Q: The target is the hydrogenase maturation factor HypA from an unclassified Nitrospinota, with this sequence: MHELSIVQNILEIAESEARKNNAAKIIKVWLKIGEMSGVVADSITFCFEALKSNTIARDAELLIDHVPLTGRCKNCGNNFQISNYIFKCNTCNNTDIEIISGRELFVDELEVE

The starting minibinder is: QRIRIRISKRIRSRLIESAYDDKRTMRKVRRKLRRIRAEVRARGDDPELLAKIEFLLYLAERYLSQ

Co-folded model of the target and the binder:
Amino acid sequence: MHELSIVQNILEIAESEARKNNAAKIIKVWLKIGEMSGVVADSITFCFEALKSNTIARDAELLIDHVPLTGRCKNCGNNFQISNYIFKCNTCNNTDIEIISGRELFVDELEVE
Amino acid sequence: QRIRIRISKRIRSRLIESAYDDKRTMRKVRRKLRRIRAEVRARGDDPELLAKIEFLLYLAERYLSQ
């Protein structure tokens, strides 16, 4: 299950960064998850709650910022939100679309003490 | 007392690299979940967390048996 491995790595990143800053405890973890990231946010949260239990993140709140799927039409340059995974420009109907957001999966920020 | 840490772009890419199947990582997760299970059982005060751990261990074992 990809979400288990992902959450383990989130915790390793968070712990490493907190320790570099001489922090004893992680309070908040901000995670960005794109609409087309391939992961389910509720599954990430579920795994986080289980895996944080014996770490310096044991009391941490996971805060997820969902990033919408957006694209740019290579024909006319229009930027638009891609709805229902229909990769067609809403201005010129061309299908040559460059994805500019929605594939994100990263730890953005921590709060520690 | 409290500090906010912005995660660098170099470090951000590590989650993308780990999104692929990695049985080594999953074996690490299984060991960790077994340790957490033992600790939660010893406390005896959080049956909901124990149930979550049992479910995740089931999924980890199933993945590793493929």
């Amino acid at each position: 299950m990809h979400e288990l491995s992902i959450v383990q790595n989130i915790l390793e990143i968070a712990e490493s960064e907190a320790r570099k800053n001489n922090a004893a405890k992680i309070i908040k973890v901000w995670l960005k998850i794109g609409e087309m990231s391939g992961v389910v946010a509720d599954s990430i949260t579920f795994c986080f709650e289980a895996l944080k239990s014996n770490t310096i993140a044991r009391d941490a709140e996971l805060l997820i910022d969902h990033v919408p799927l957006t694209g740019r039409c290579k024909n006319c340059g229009n930027n638009f939100q891609i709805s229902n995974y229909i990769f067609k420009c809403n201005t010129c109907n061309n299908t040559d679309i460059e994805i500019i957001s929605g594939r994100e999966l990263f730890v953005d920020e921590l709060e520690v003490e | 007392q409290r500090i906010r840490i912005r995660i660098s772009k170099r470090i951000r890419s590590r989650l993308i690299e780990s999104a692929y199947d990695d049985k080594r990582t999953m074996r690490k997760v299984r060991r960790k979940l077994r340790r957490i299970r033992a600790e939660v059982r010893a406390r005896g005060d959080d049956p909901e967390l124990l149930a979550k751990i049992e479910f995740l261990l089931y999924l980890a074992e199933r993945y590793l048996s493929q």

A: Every structure and binding outcome here is computed rather than measured.

Q: Is this binder improved by R12V with Y63L?

A: It appears not; predicted binding worsens sharply. Binder V12 keeps the arginine's packing on target F106 but cannot form its salt bridge to D108. Binder L63 gains contact with target M1, while binder L15 loses F106. Neither edit can be blamed alone, and the starting design remains the current lead.

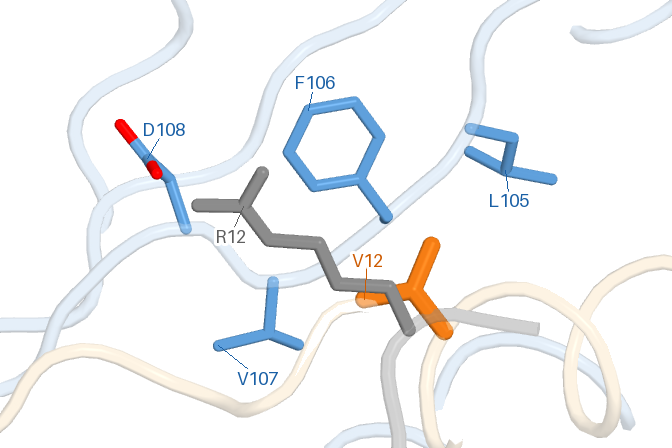
R12V near target F106 and D108, with the old side chain gray, the new one orange and target residues blue. The close-ups each come from a single predicted structure, whose polar contacts are dashed; the discussion ignores those that don't recur across predictions.

Q: What does I5R do to affinity for the target?

A: It greatly reduces predicted affinity. Binder I5, on the strand, packs against target N21 and V112 and makes a backbone hydrogen bond to L110. Arginine keeps only N21, suggesting that the pairing between binder and target strands loosens in this design. The edit is dropped.

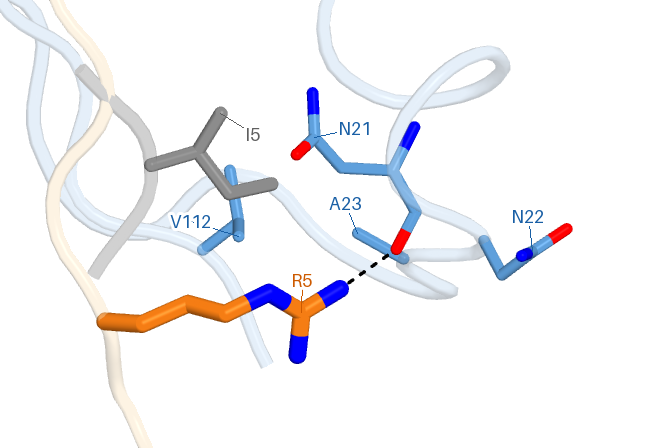
I5R near target N21 and V112, with the old binder laid onto the new pose.

Q: Does R2H make the association less stable?

A: No, predicted stability is about the same. In the binder's opening loop, histidine replaces salt bridges to target E111 and E113 with hydrogen bonds, and gives up packing on I27. A polar partner seems sufficient for these glutamates. The current lead keeps R2.

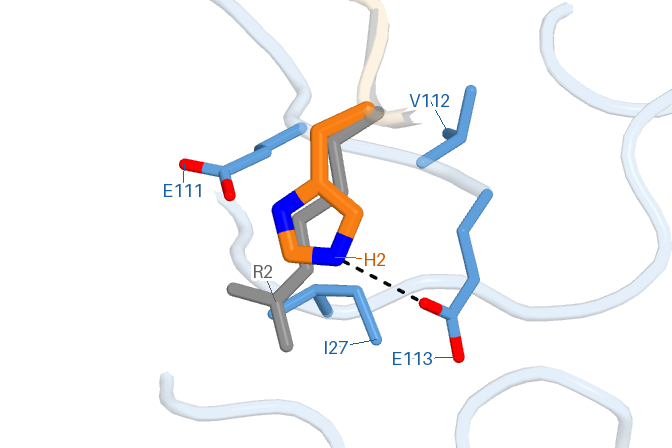
R2H beside target I27, E111 and E113.

Q: Is the variant with R6N and V29Y a poorer binder than the current lead?

A: Yes, it is predicted to be much poorer. Neutral N6 loses the binder strand's salt bridges to target D108 and E109. On the binder's second helix, Y29 adds target S5 to valine's contacts with L4 and Q8, but nearby K28 loses target Q8 and E12. Lost charge pairing, crowding or both could be responsible. Both edits are discarded.

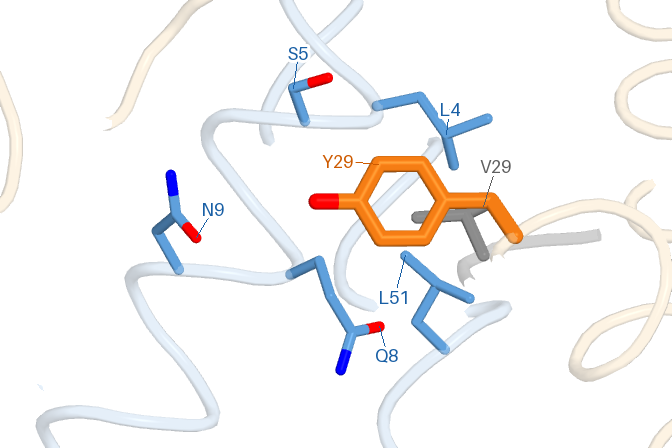
V29Y beside target L4, S5 and Q8.

Q: Do D21H and K32V improve the binder?

A: It appears not; modelled binding worsens. Binder loop residue H21 gains packing on target H2. Binder K32, however, hydrogen-bonds to target Q8 and the backbone of L51, and short, nonpolar valine scarcely reaches either. That is the likelier cause, though the edits are not separated. Neither is kept.

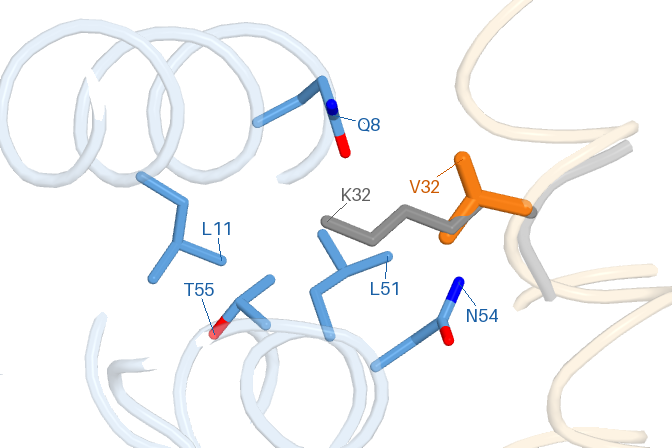
K32V near target Q8 and L51.

Q: What do L15V and L56K do to affinity?

A: They reduce predicted affinity severely. Binder L15, on the first helix, rests on target I6, N9, I10, L105 and F106, while L56, on the third, meets L4, F46 and C47. The variant has no reliable pose, so its contacts are unknown. Shrinking one hydrophobic anchor and charging another plausibly explains the loss. The current lead stands.

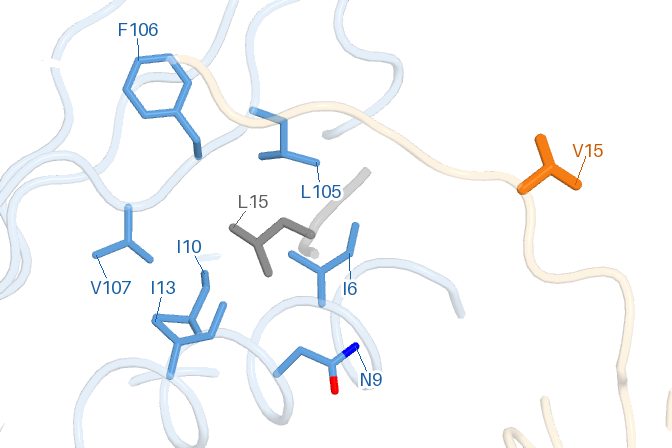
L15V near target I6, I10, L105 and F106, with the variant laid onto the earlier design's pose.

Q: Do R12S and L15G destabilize the association?

A: Yes, it is predicted to be less stable. Binder S12 loses arginine's contacts with target F106 and D108, and G15 makes no lasting contact. Binder S8 gains hydrogen bonds to target V107 and D108, apparently too little compensation. Glycine both removes a hydrophobic side chain and tends to weaken helices. This pair is set aside.

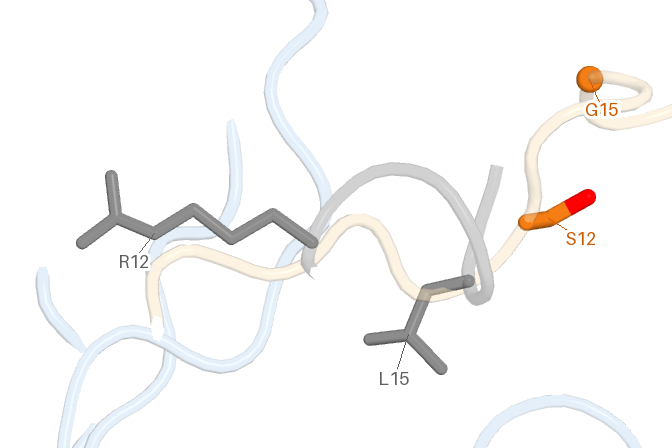
L15G and R12S, with the old binder laid onto the new pose and no target residue close enough to draw.

Q: Is the variant with K9P and R12S a poorer binder?

A: No, it is predicted to bind better and becomes the current lead. Binder K9 has no stable contact, whereas proline, well suited to the start of a helix, packs on target F106. Binder S12 trades the bridge to target D108 for packing and a backbone hydrogen bond at V107, still touching F106. Binder I16 now reaches target I6, I10 and F106, suggesting that the helix reseats. The edits share the credit, but the R12 bridge is evidently dispensable here.

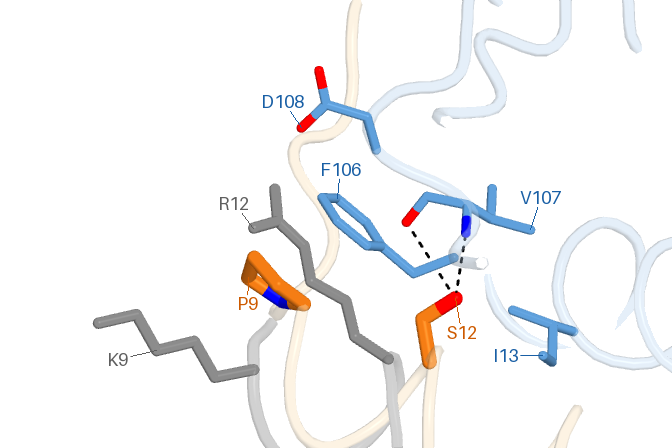
R12S and K9P near target F106, V107 and D108.

Q: Is the binder improved by I16L?

A: It appears so; predicted binding strengthens, and L16 is carried forward. Leucine retains target I10, L105 and F106, loses I6, and adds N9 and I13. Binder A19 picks up target I6. Branching farther from the backbone probably suits both the helix and this largely hydrophobic patch.

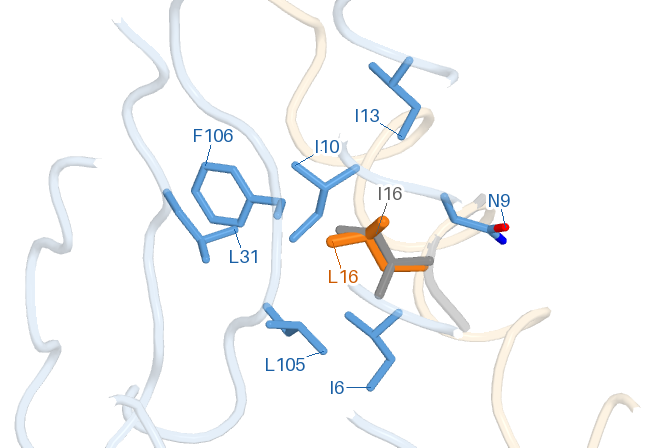
I16L among target N9, I10, I13, L105 and F106.

Q: What does T25D do to affinity?

A: It lowers predicted affinity steeply. Binder T25, on the second helix, packs against target S5 and Q8. Aspartate only grazes S5, and binder K28 also loses Q8. A charged group that prefers water seems ill suited to this close fit, so threonine stays.

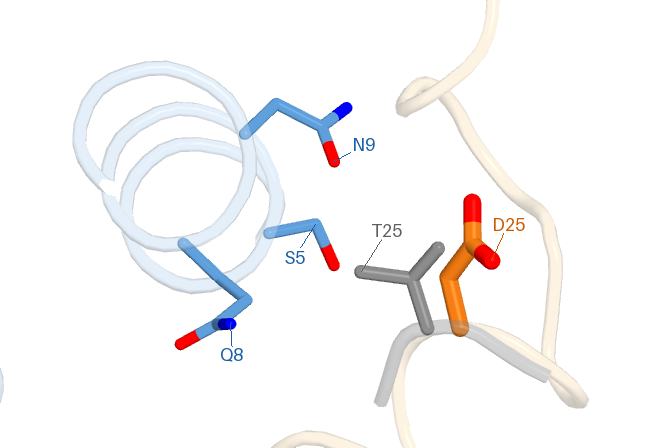
T25D beside target S5 and Q8.

Q: Does K32R make the association less stable?

A: No, the modelled association becomes more stable, and this is now the current lead. Binder R32 preserves lysine's hydrogen bonds to target Q8 and the L51 backbone, and adds a salt bridge to E15. Arginine's broad, charged tip can serve several partners at once, which likely explains the gain.

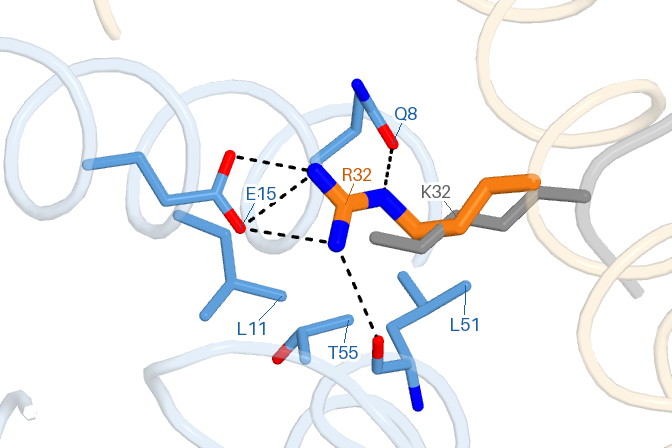
K32R near target Q8, E15 and L51.

Q: Is the T25L variant a poorer binder than the current lead?

A: Yes, far poorer in the prediction. Binder L25 keeps target S5 and Q8 and adds N9, yet binder K28 again loses Q8. Those contacts hardly explain so large a drop. Together with the aspartate result, it suggests a need for threonine's particular shape and mild polarity. T25 remains.

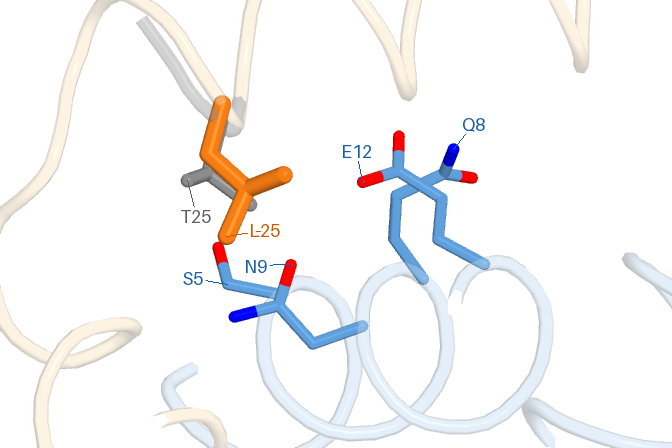
T25L beside target S5, Q8 and N9.

Q: Do S13R and A60K improve the binder?

A: It appears not; predicted binding is much worse. Binder R13 loses serine's faint contact with target L105 and F106, and K60, like alanine, only brushes the region around target L4. Binder P9 loses target F106 and S12 loses its packing on V107, so the first helix may shift. The responsible edit is unclear, and both are dropped.

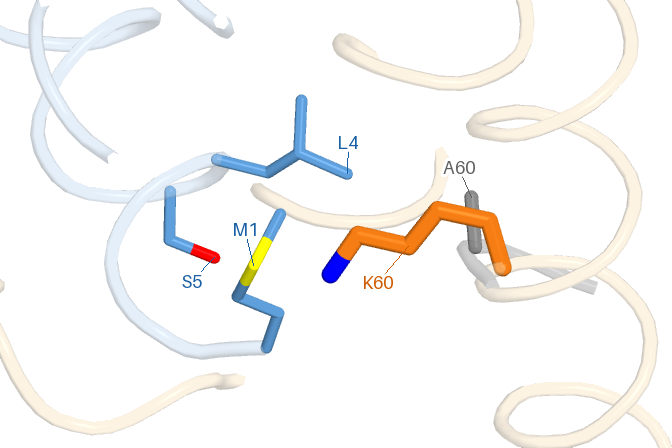
A60K near target M1, L4 and S5.

Q: What do R6L and A60P do to affinity?

A: They cut predicted affinity heavily. Binder L6 packs on target E109 but forfeits the salt bridges to D108 and E109. Binder P60 stays marginal to target L4, though proline could distort the third helix. Both variants that remove R6 fare badly, but each carries another edit. The current lead is unchanged.

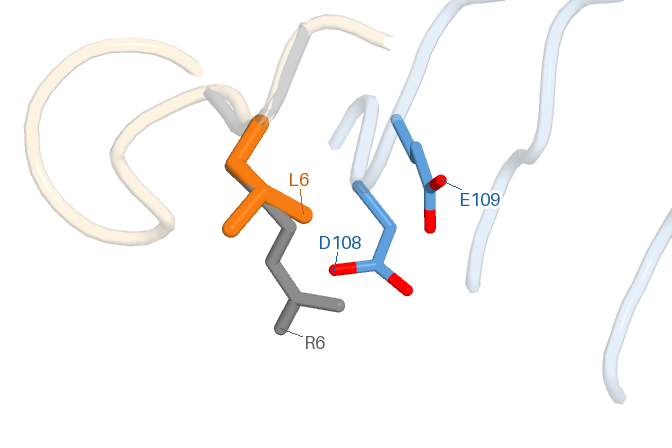
R6L beside target D108 and E109.

Q: Do L15I and L33K make the association less stable?

A: Yes, much less stable, by prediction. In the current lead, binder L15 packs on target I13 and makes a backbone hydrogen bond with N9, while binder L33 lies against target L51. No trustworthy pose emerges for the variant. Isoleucine may fit the helix poorly, or lysine may bury a charge. Both leucines stay.

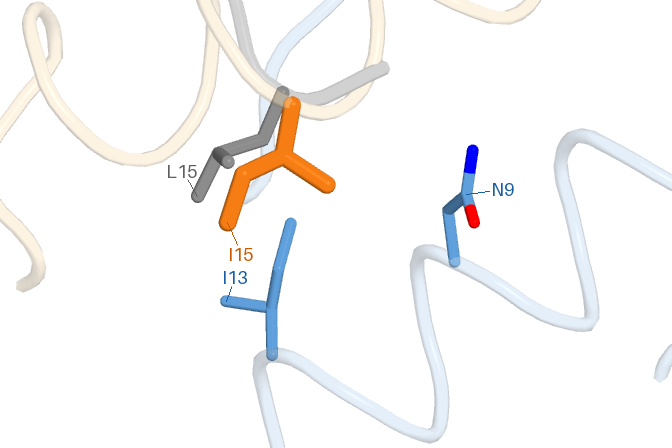
L15I near target N9 and I13.

Q: Is the variant with R4S and L59K a poorer binder?

A: No, it is predicted to be about equivalent. Binder S4 gives up packing on target W30, E109 and E111, and swaps the E109 salt bridge for a hydrogen bond. Binder K59 lets go of target M1. These contacts seem expendable, but the edits bring no gain and are not adopted.

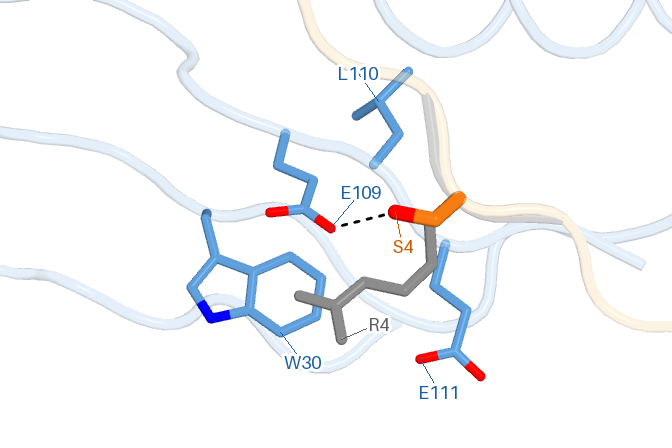
R4S near target W30, E109 and E111.

Q: Is the binder improved by I5R with Y20I?

A: It appears so; predicted binding improves, and both enter the current lead. Binder R5 loses packing on target V112 but forms a salt bridge to E17 and a hydrogen bond to N21. This time its backbone bond to target L110 survives. Binder loop residue I20 packs on target H2 and I6, as tyrosine does. Since I5R alone harms the starting design, its effect may depend on earlier edits, or Y20I may supply the gain.

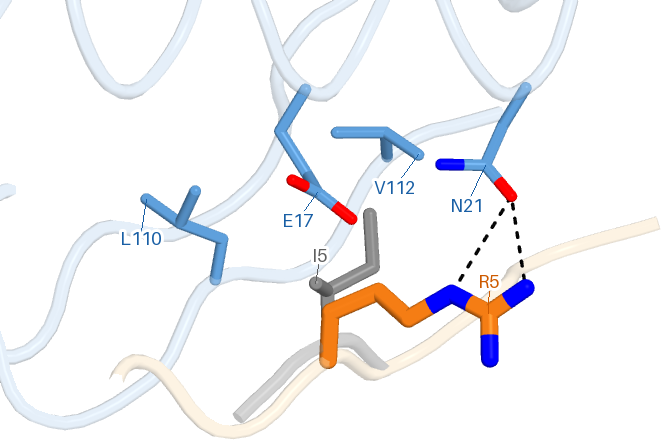
I5R near target E17, N21 and L110.

Q: What does R32M do to affinity?

A: It reduces predicted affinity markedly. Binder M32 barely reaches target Q8, losing arginine's hydrogen bonds, its bridge to E15 and its packing on L11 and L51. Methionine is long but lacks a charged, hydrogen-bonding tip, so length alone seems insufficient. R32 is retained.

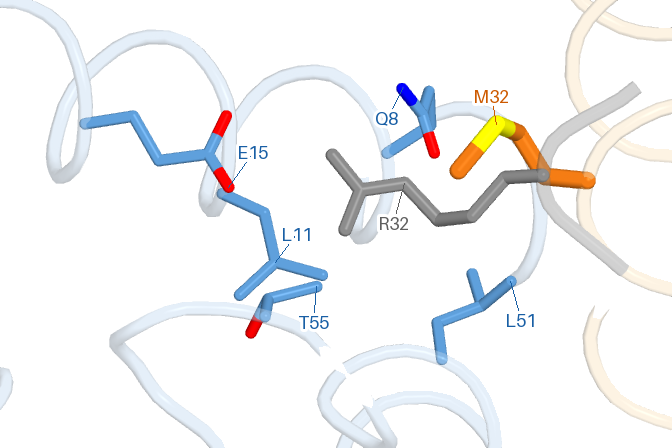
R32M near target Q8, L11, E15 and L51.

Q: Which design is best overall?

A: The one carrying I5R, K9P, R12S, I16L, Y20I and K32R, which is predicted to bind far better than the start, with a confidently modelled interface: QRIRRRISPRISSRLLESAIDDKRTMRKVRRRLRRIRAEVRARGDDPELLAKIEFLLYLAERYLSQ

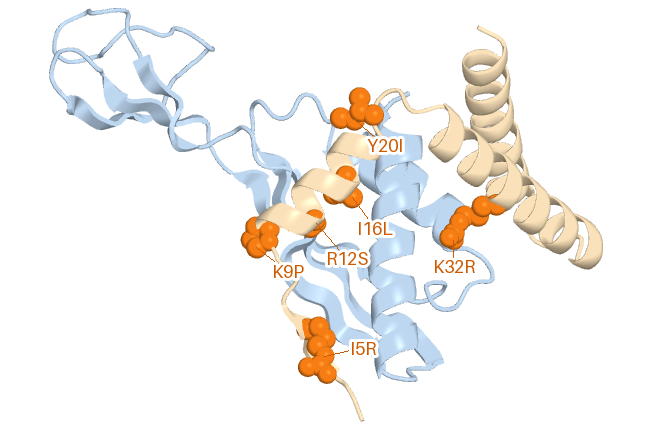
The final complex, with the target pale blue, the binder pale orange and side chains that differ from the start as orange spheres.

Q: What does this target want from a binder?

A: The predictions favor a strand whose backbone, at binder positions 3, 5 and 7, pairs with target V112, L110 and D108. Arginine at binder 6 suits the acidic D108, while arginine at 5 is favored only in a setting that preserves the pairing. Binder positions 2, 4 and 59 look more forgiving.

For the hydrophobic patch around target I10, I13 and F106, they favor leucine at binder 16, probably also at 15, and compact P9 with S12. Along the target's first helix, they favor threonine at binder 25 and arginine at 32, which links target Q8, E15 and L51. Binder L33 and L56 cover target L51 and the L4, F46 and C47 patch, and are probably best left hydrophobic.

The clearest things to avoid, by prediction, are aspartate or leucine at binder 25 and a nonpolar residue at 32. Paired edits also caution against neutralizing position 6, enlarging 29, charging 33 or 56, and placing lysine or proline at 60.